A nanobody against a helical surface of mouse Fgd5

A phenylalanine stands out from one helix of mouse Fgd5 (FYVE, RhoGEF and PH domain-containing protein 5), an aromatic ring on a surface rich in polar and charged side chains. The binder is a nanobody, and residues are numbered sequentially along each chain, not by an antibody scheme.

The target sequence is: RALVIAQELLSSEKAYVQMLQHLSLDFHGAVLRALENVEQEGREPLAQEELRQGLRELPAICDLHQGILESLEQRLGDCGEGQPQVADIFLAREQEFEHHAAHILQFDRYLGLLAESCLLSPRLATTVREFEQSSQGGGQSMKHRMLRVVQRLFQYQVLLTDYLNNLCPDSAEYDNTQSALTLISKVTDRANES

The starting nanobody is: QLQLVETGGGLVKPGGSLRLSCVVSGFTFSDYYMAWVRQAPGKELEWVSSISWSGDYTYYEDSVKGRFTISTDNAKNTLYLQMSSLKPEDTAVYYCARDSYEYGSGWYEFDYWGQGTQVTVSS

Folding the sequences together gives this model.
Amino acid sequence: RALVIAQELLSSEKAYVQMLQHLSLDFHGAVLRALENVEQEGREPLAQEELRQGLRELPAICDLHQGILESLEQRLGDCGEGQPQVADIFLAREQEFEHHAAHILQFDRYLGLLAESCLLSPRLATTVREFEQSSQGGGQSMKHRMLRVVQRLFQYQVLLTDYLNNLCPDSAEYDNTQSALTLISKVTDRANES
Amino acid sequence: QLQLVETGGGLVKPGGSLRLSCVVSGFTFSDYYMAWVRQAPGKELEWVSSISWSGDYTYYEDSVKGRFTISTDNAKNTLYLQMSSLKPEDTAVYYCARDSYEYGSGWYEFDYWGQGTQVTVSS
Repeated sequence: RALVIAQELLSSEKAYVQMLQHLSLDFHGAVLRALENVEQEGREPLAQEELRQGLRELPAICDLHQGILESLEQRLGDCGEGQPQVADIFLAREQEFEHHAAHILQFDRYLGLLAESCLLSPRLATTVREFEQSSQGGGQSMKHRMLRVVQRLFQYQVLLTDYLNNLCPDSAEYDNTQSALTLISKVTDRANES
Repeated sequence: QLQLVETGGGLVKPGGSLRLSCVVSGFTFSDYYMAWVRQAPGKELEWVSSISWSGDYTYYEDSVKGRFTISTDNAKNTLYLQMSSLKPEDTAVYYCARDSYEYGSGWYEFDYWGQGTQVTVSS
């Protein structure tokens, strides 16, 4: 049962990383190019720079989850017997998860800046809409895609809780999974406090 | 070549039951979530249900909870939707789809679809 839940974590992480790669590699560049045109339309340079800085956090989030995915693939690809061991993958990335939480605290501000910029620039609004409607964009709004970042943390809580409930309470993996849940809960609580 | 073929649709009276099947070839369930999505006449696509590759995690749209059951048979590479207590508003073309899973919503980024099977619920 625990192995099945760990396989679910792997499958969902693979899908999530694909979504993040699309955002961090394709959308980020398109928006940055469109923002250069907004400066020609009299937009405040400080607000434009703040939006650029916010969008730069997407690659760091993508790198974090790419590392998690690679570790999950290795651990579950080699797991032919006994209990899976995946909880330490999350524990090893505590600093990155805490950085992730800090970025989430800024998301409402960055969404607001993007929305205001789209109101002031028809070119930027067109760029965002074209990305949302492209095959690479998958037909989803930018808001929905950014909210997936928060949703993934809650999904980890659900999956790791179920995983924990299917481990032997005396096992090291049980203790590690409890610690990973504490880490994810701390990150999630920090995001809620803003 | 990847194929998804739905069967099992038909005409049924309100309160009745149907079981939809989707036979999948060209990939194995172990790598993907699968979903049922429907489109009622004149309406947009509506996500109905999703199931994890293992079969252990199922998700349902609120209006079908308790009436519909999604399941898989990995040996036959087949996805099922058992529908019961059917209502006229369940009338739609039902599609099976491969899902690039996102927990909590379940209907984004479907990358492969079947041709659909018609379900009609009327007295």

All structures and binding outcomes here are computed, and none has been tested by experiment. The starting design, the first running best, finds no reliable position on the target.

The first mutant combines Y101F, Y103D and W107D in CDR3, and computed binding stays just as poor. The loop loses a hydroxyl and trades two aromatic side chains for acids, but its placement is too uncertain to assign contacts. The mutant nevertheless becomes the running best, so all three changes carry forward.

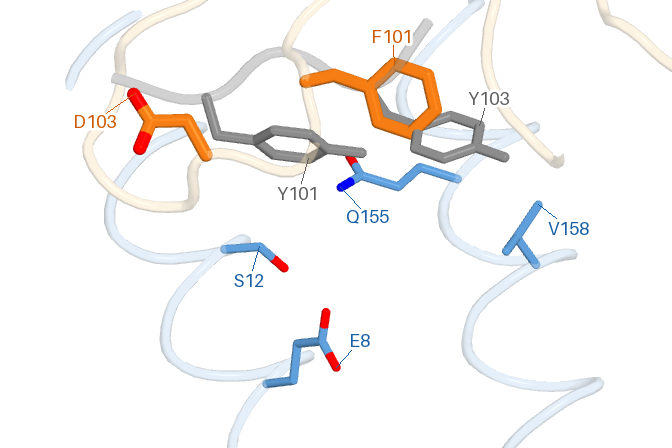
Y101F and Y103D near target Glu8, Ser12, Gln155 and Val158, with old side chains gray, new ones orange and target residues blue. Throughout, dashed lines are the polar contacts of just the one model drawn; some don't hold up in repeat predictions, and the text doesn't count them.

E109Y, in CDR3, leaves predicted binding about the same. With either the acid or the ring, the nanobody has no settled pose to interpret, and the change is dropped.

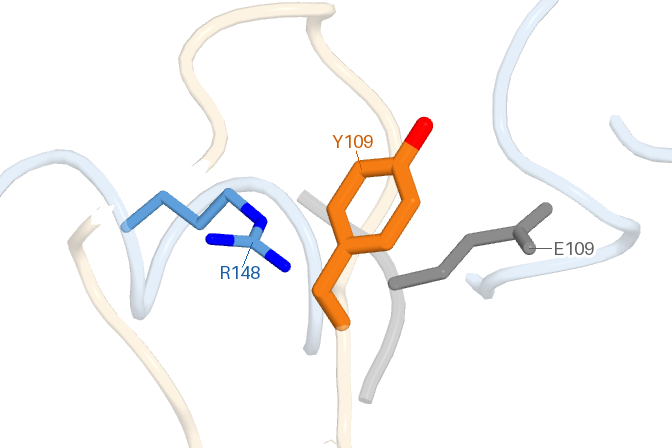
E109Y beside target Arg148.

G104R, in the same loop, is expected to make little difference to affinity. A long, positive side chain replaces flexible glycine, yet the complex remains ill defined. Gly104 stays.

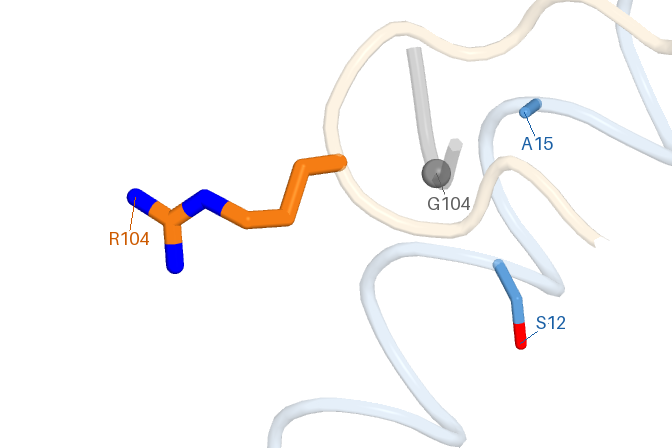
G104R with target Ser12 and Ala15.

With Y57N in CDR2 and D99N and Y108N in CDR3, the nanobody is no more likely to bind, by the model. Small amides replace two rings and an acid without producing a dependable pose, and none is kept.

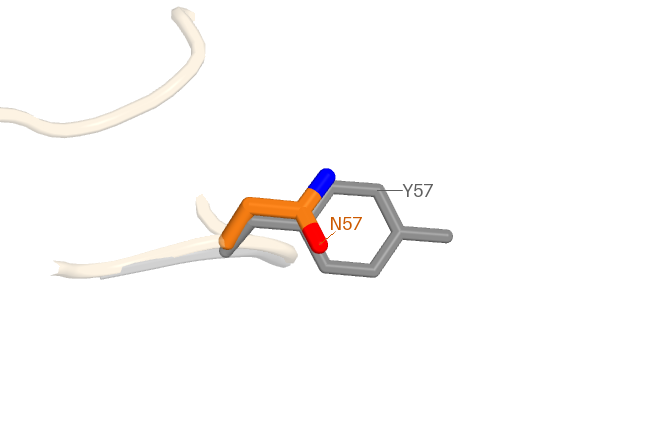
Y57N, with the old binder laid onto the new pose and no target residue close enough to draw.

W53P in CDR2 comes with D103M in CDR3, and the predicted effect is positive. The nanobody now has a defined position, with its Met103 against target Tyr16 and Arg148. A flexible, nonpolar methionine plausibly suits that ring and the hydrocarbon stem of the arginine. Binder Pro53 makes no lasting contact but may alter the shape of CDR2, so neither change can take the credit alone. Both enter the running best.

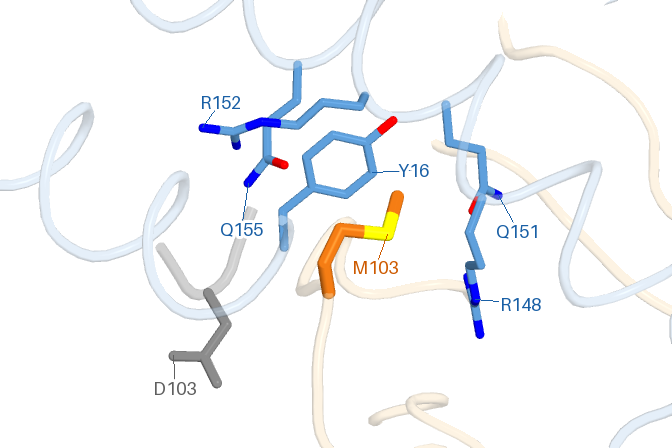
D103M among target Tyr16, Arg148, Gln151, Arg152 and Gln155, with the old binder laid onto the new pose.

When G104R is made in this background, computed binding hardly moves. Binder Gly104 has no steady partner, whereas the arginine forms salt bridges with target Glu8 and Asp162 and lies against Leu159. The pose shifts, however, and binder Met103 gives up its packing while gaining a backbone hydrogen bond to target Gln155. Gains and losses may cancel, and the running best stands.

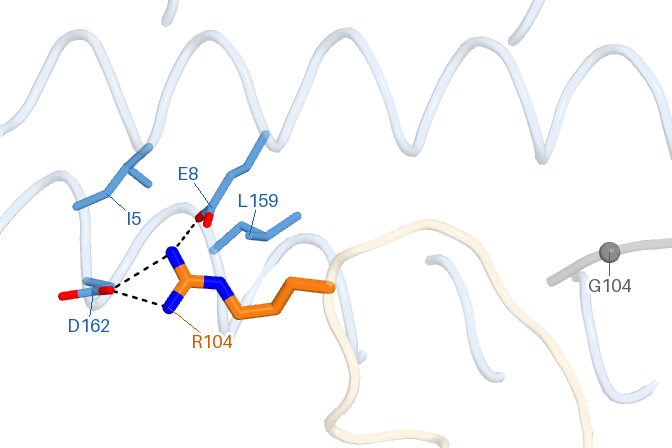
G104R with target Ile5, Glu8, Leu159 and Asp162, the old binder overlaid on the new pose.

E109Y, on the same running best, is expected to reduce affinity. Binder Glu109 forms a salt bridge with target Arg148, which the neutral tyrosine only grazes. Although contacts appear elsewhere, binder Tyr33 leaves target Phe154 and binder Met103 loses its packing. The charge pair probably helps hold this pose, and the glutamate is retained.

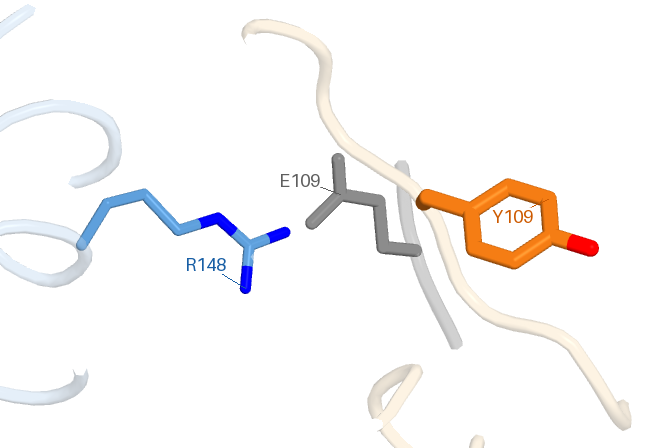
E109Y and target Arg148.

Y108S, in CDR3, makes the nanobody less likely to bind, by the model. Binder Tyr108 rests on target Gln140 and His144, but with serine the complex no longer takes a reliable shape. The ring seems to supply a packing surface that a small polar group cannot, so Tyr108 stays.

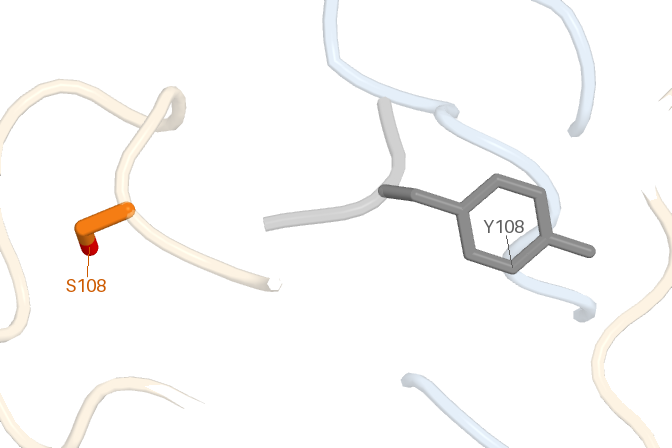
Y108S, with the old binder overlaid on the new pose and no target residue within drawing range.

With Y33W in CDR1, computed binding goes up sharply. Binder Tyr33 lies against target Gln151 and Phe154. Tryptophan keeps these partners and, as the pose shifts, also reaches target Leu147. These residues occupy successive turns of one helix face, and the larger indole appears to cover that strip more fully than a phenol can. This mutant becomes the running best.

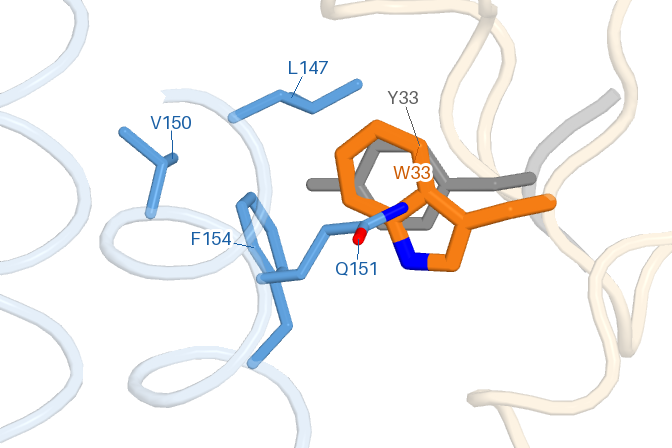
Y33W against target Leu147, Val150, Gln151 and Phe154.

Pairing D31R in CDR1 with G104R has a roughly neutral predicted effect. Binder position 31 has no stable contact in either form. Binder Gly104 skims target Glu8, Ser12 and Gln155, and the arginine skims only Gln155. In the shifted pose, binder Trp33 loses target Leu147 while binder Tyr59 gains target Met146, among other exchanges that may offset one another. Neither change is kept.

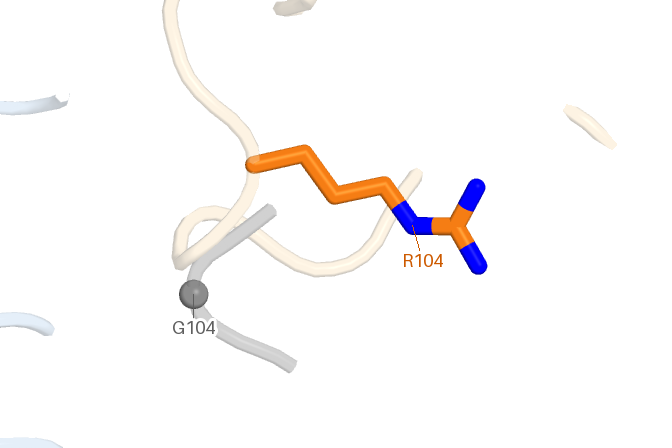
G104R, with the old binder laid onto the new pose and no target residue near enough to show.

G106E and E109Y, both in CDR3, leave expected affinity about where it was. Binder Gly106 only brushes target Ala15, binder Glu109 now only brushes target Arg148, and neither replacement finds a steady partner. Glu109 has no salt bridge to lose in this pose, which may explain why tyrosine is tolerated here. The running best is unchanged.

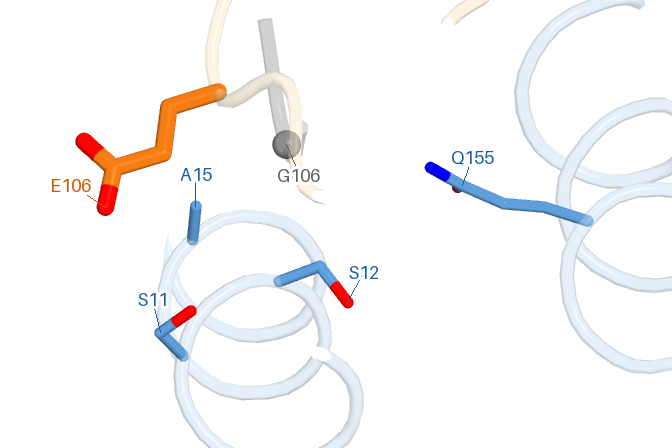
G106E near target Ser11, Ser12, Ala15 and Gln155.

For W33I, the predicted effect is strongly negative. Isoleucine still touches target Leu147 and adds Arg148, but lets go of Gln151 and Phe154. The nanobody shifts, bringing its framework Leu45 and Trp47 to target Gly138 and Gly139. Meanwhile binder Tyr57 leaves target Phe154, and binder Asp99 loses its hydrogen bond to target Gln151. Hydrophobicity alone thus seems insufficient without the reach of a broad ring. Trp33 remains.

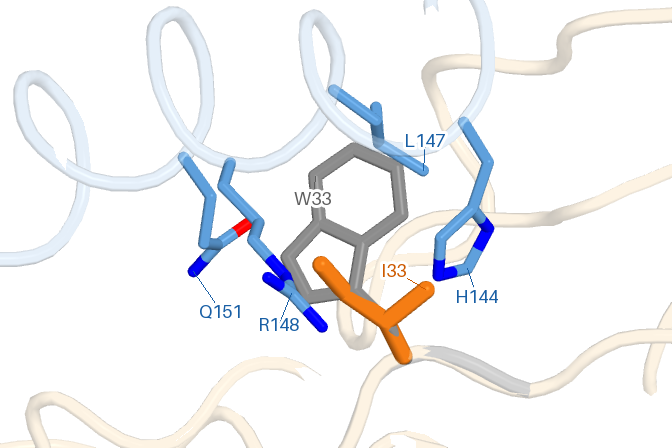
W33I with target His144, Leu147, Arg148 and Gln151, the old binder overlaid on the new pose.

A mutant carrying Y57H in CDR2 with E102Y and G104R in CDR3 is about as likely to bind as the running best, by the model. Binder His57 keeps the tyrosine's packing on target Phe154 and Asn192, but its hydrogen bond goes to Asn192 instead of Asp189. Binder Tyr102 grazes target Val158, where the glutamate has no steady contact. Binder Arg104 pairs with target Glu8 and Asp162 but approaches the like charge of target Arg1, a possible counterweight. The pose also shifts, the separate effects cannot be resolved, and nothing carries forward.

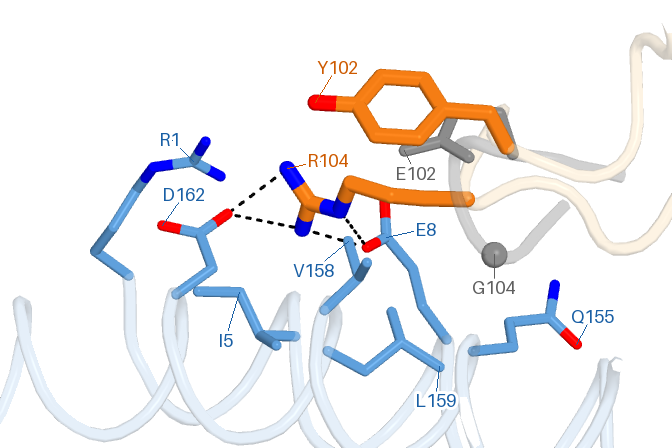
G104R and E102Y with target Arg1, Ile5, Glu8, Gln155, Val158, Leu159 and Asp162.

With D31R alone, computed binding goes down. Neither side chain engages the target steadily, and the shifted pose even adds contacts, such as binder Tyr59 on target Val150. The contacts do not explain the decline, and Asp31 stays.

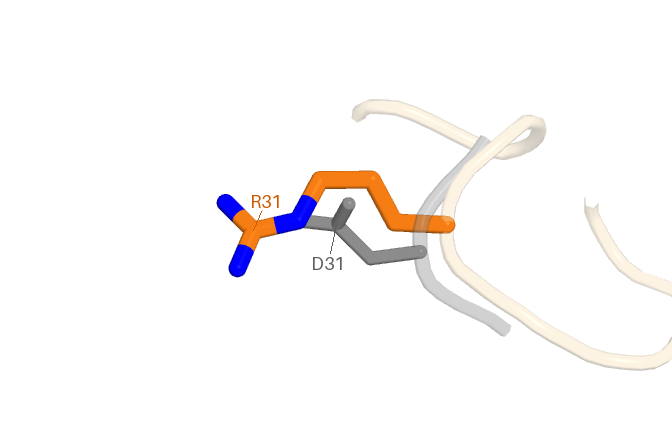
D31R, with no target residue close enough to draw.

The overall best is the mutant made by Y33W, which also inherits W53P, Y101F, W107D and methionine in place of the original Tyr103. It is predicted to be far more likely to bind than the start, although its modelled interface is only moderately certain.

Its sequence is: QLQLVETGGGLVKPGGSLRLSCVVSGFTFSDYWMAWVRQAPGKELEWVSSISPSGDYTYYEDSVKGRFTISTDNAKNTLYLQMSSLKPEDTAVYYCARDSFEMGSGDYEFDYWGQGTQVTVSS

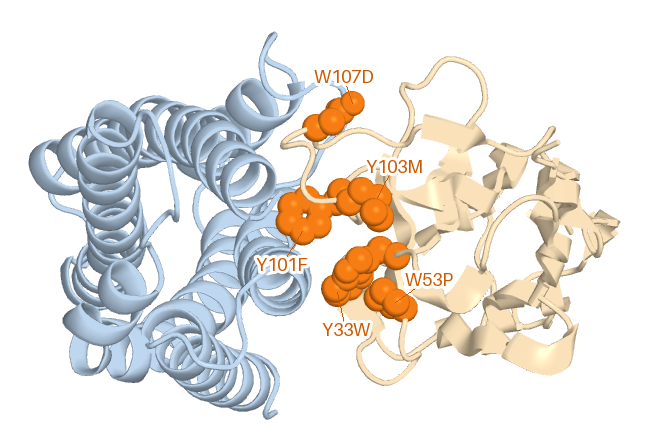
The final complex, with the target pale blue, the binder pale orange and side chains that differ from the start as orange spheres.

The predictions favor a binder that lays aromatic side chains along the target helix bearing Leu147, Gln151 and Phe154. The clearest preference is at binder position 33, where tryptophan far surpasses tyrosine and isoleucine. A ring is also favored at binder position 108, whose tyrosine ends up against target Arg148, while Pro53 and Met103 are supported only as a pair.

Other positions are suggested by their modelled contacts rather than by isolated changes. Binder Trp47, Tyr57, Tyr59, Phe101 and Phe110 extend the aromatic surface. Acids meet the target's basic and polar groups: binder Asp99 pairs with target Arg148, binder Asp62 with target Lys143, and binder Glu61 with target Ser141. The predictions disfavor isoleucine at binder position 33, serine at 108, a lone change to arginine at 31, and the loss of an acid while it bridges to target Arg148. Arginine at binder position 104 brings no computed gain, even when it forms new salt bridges.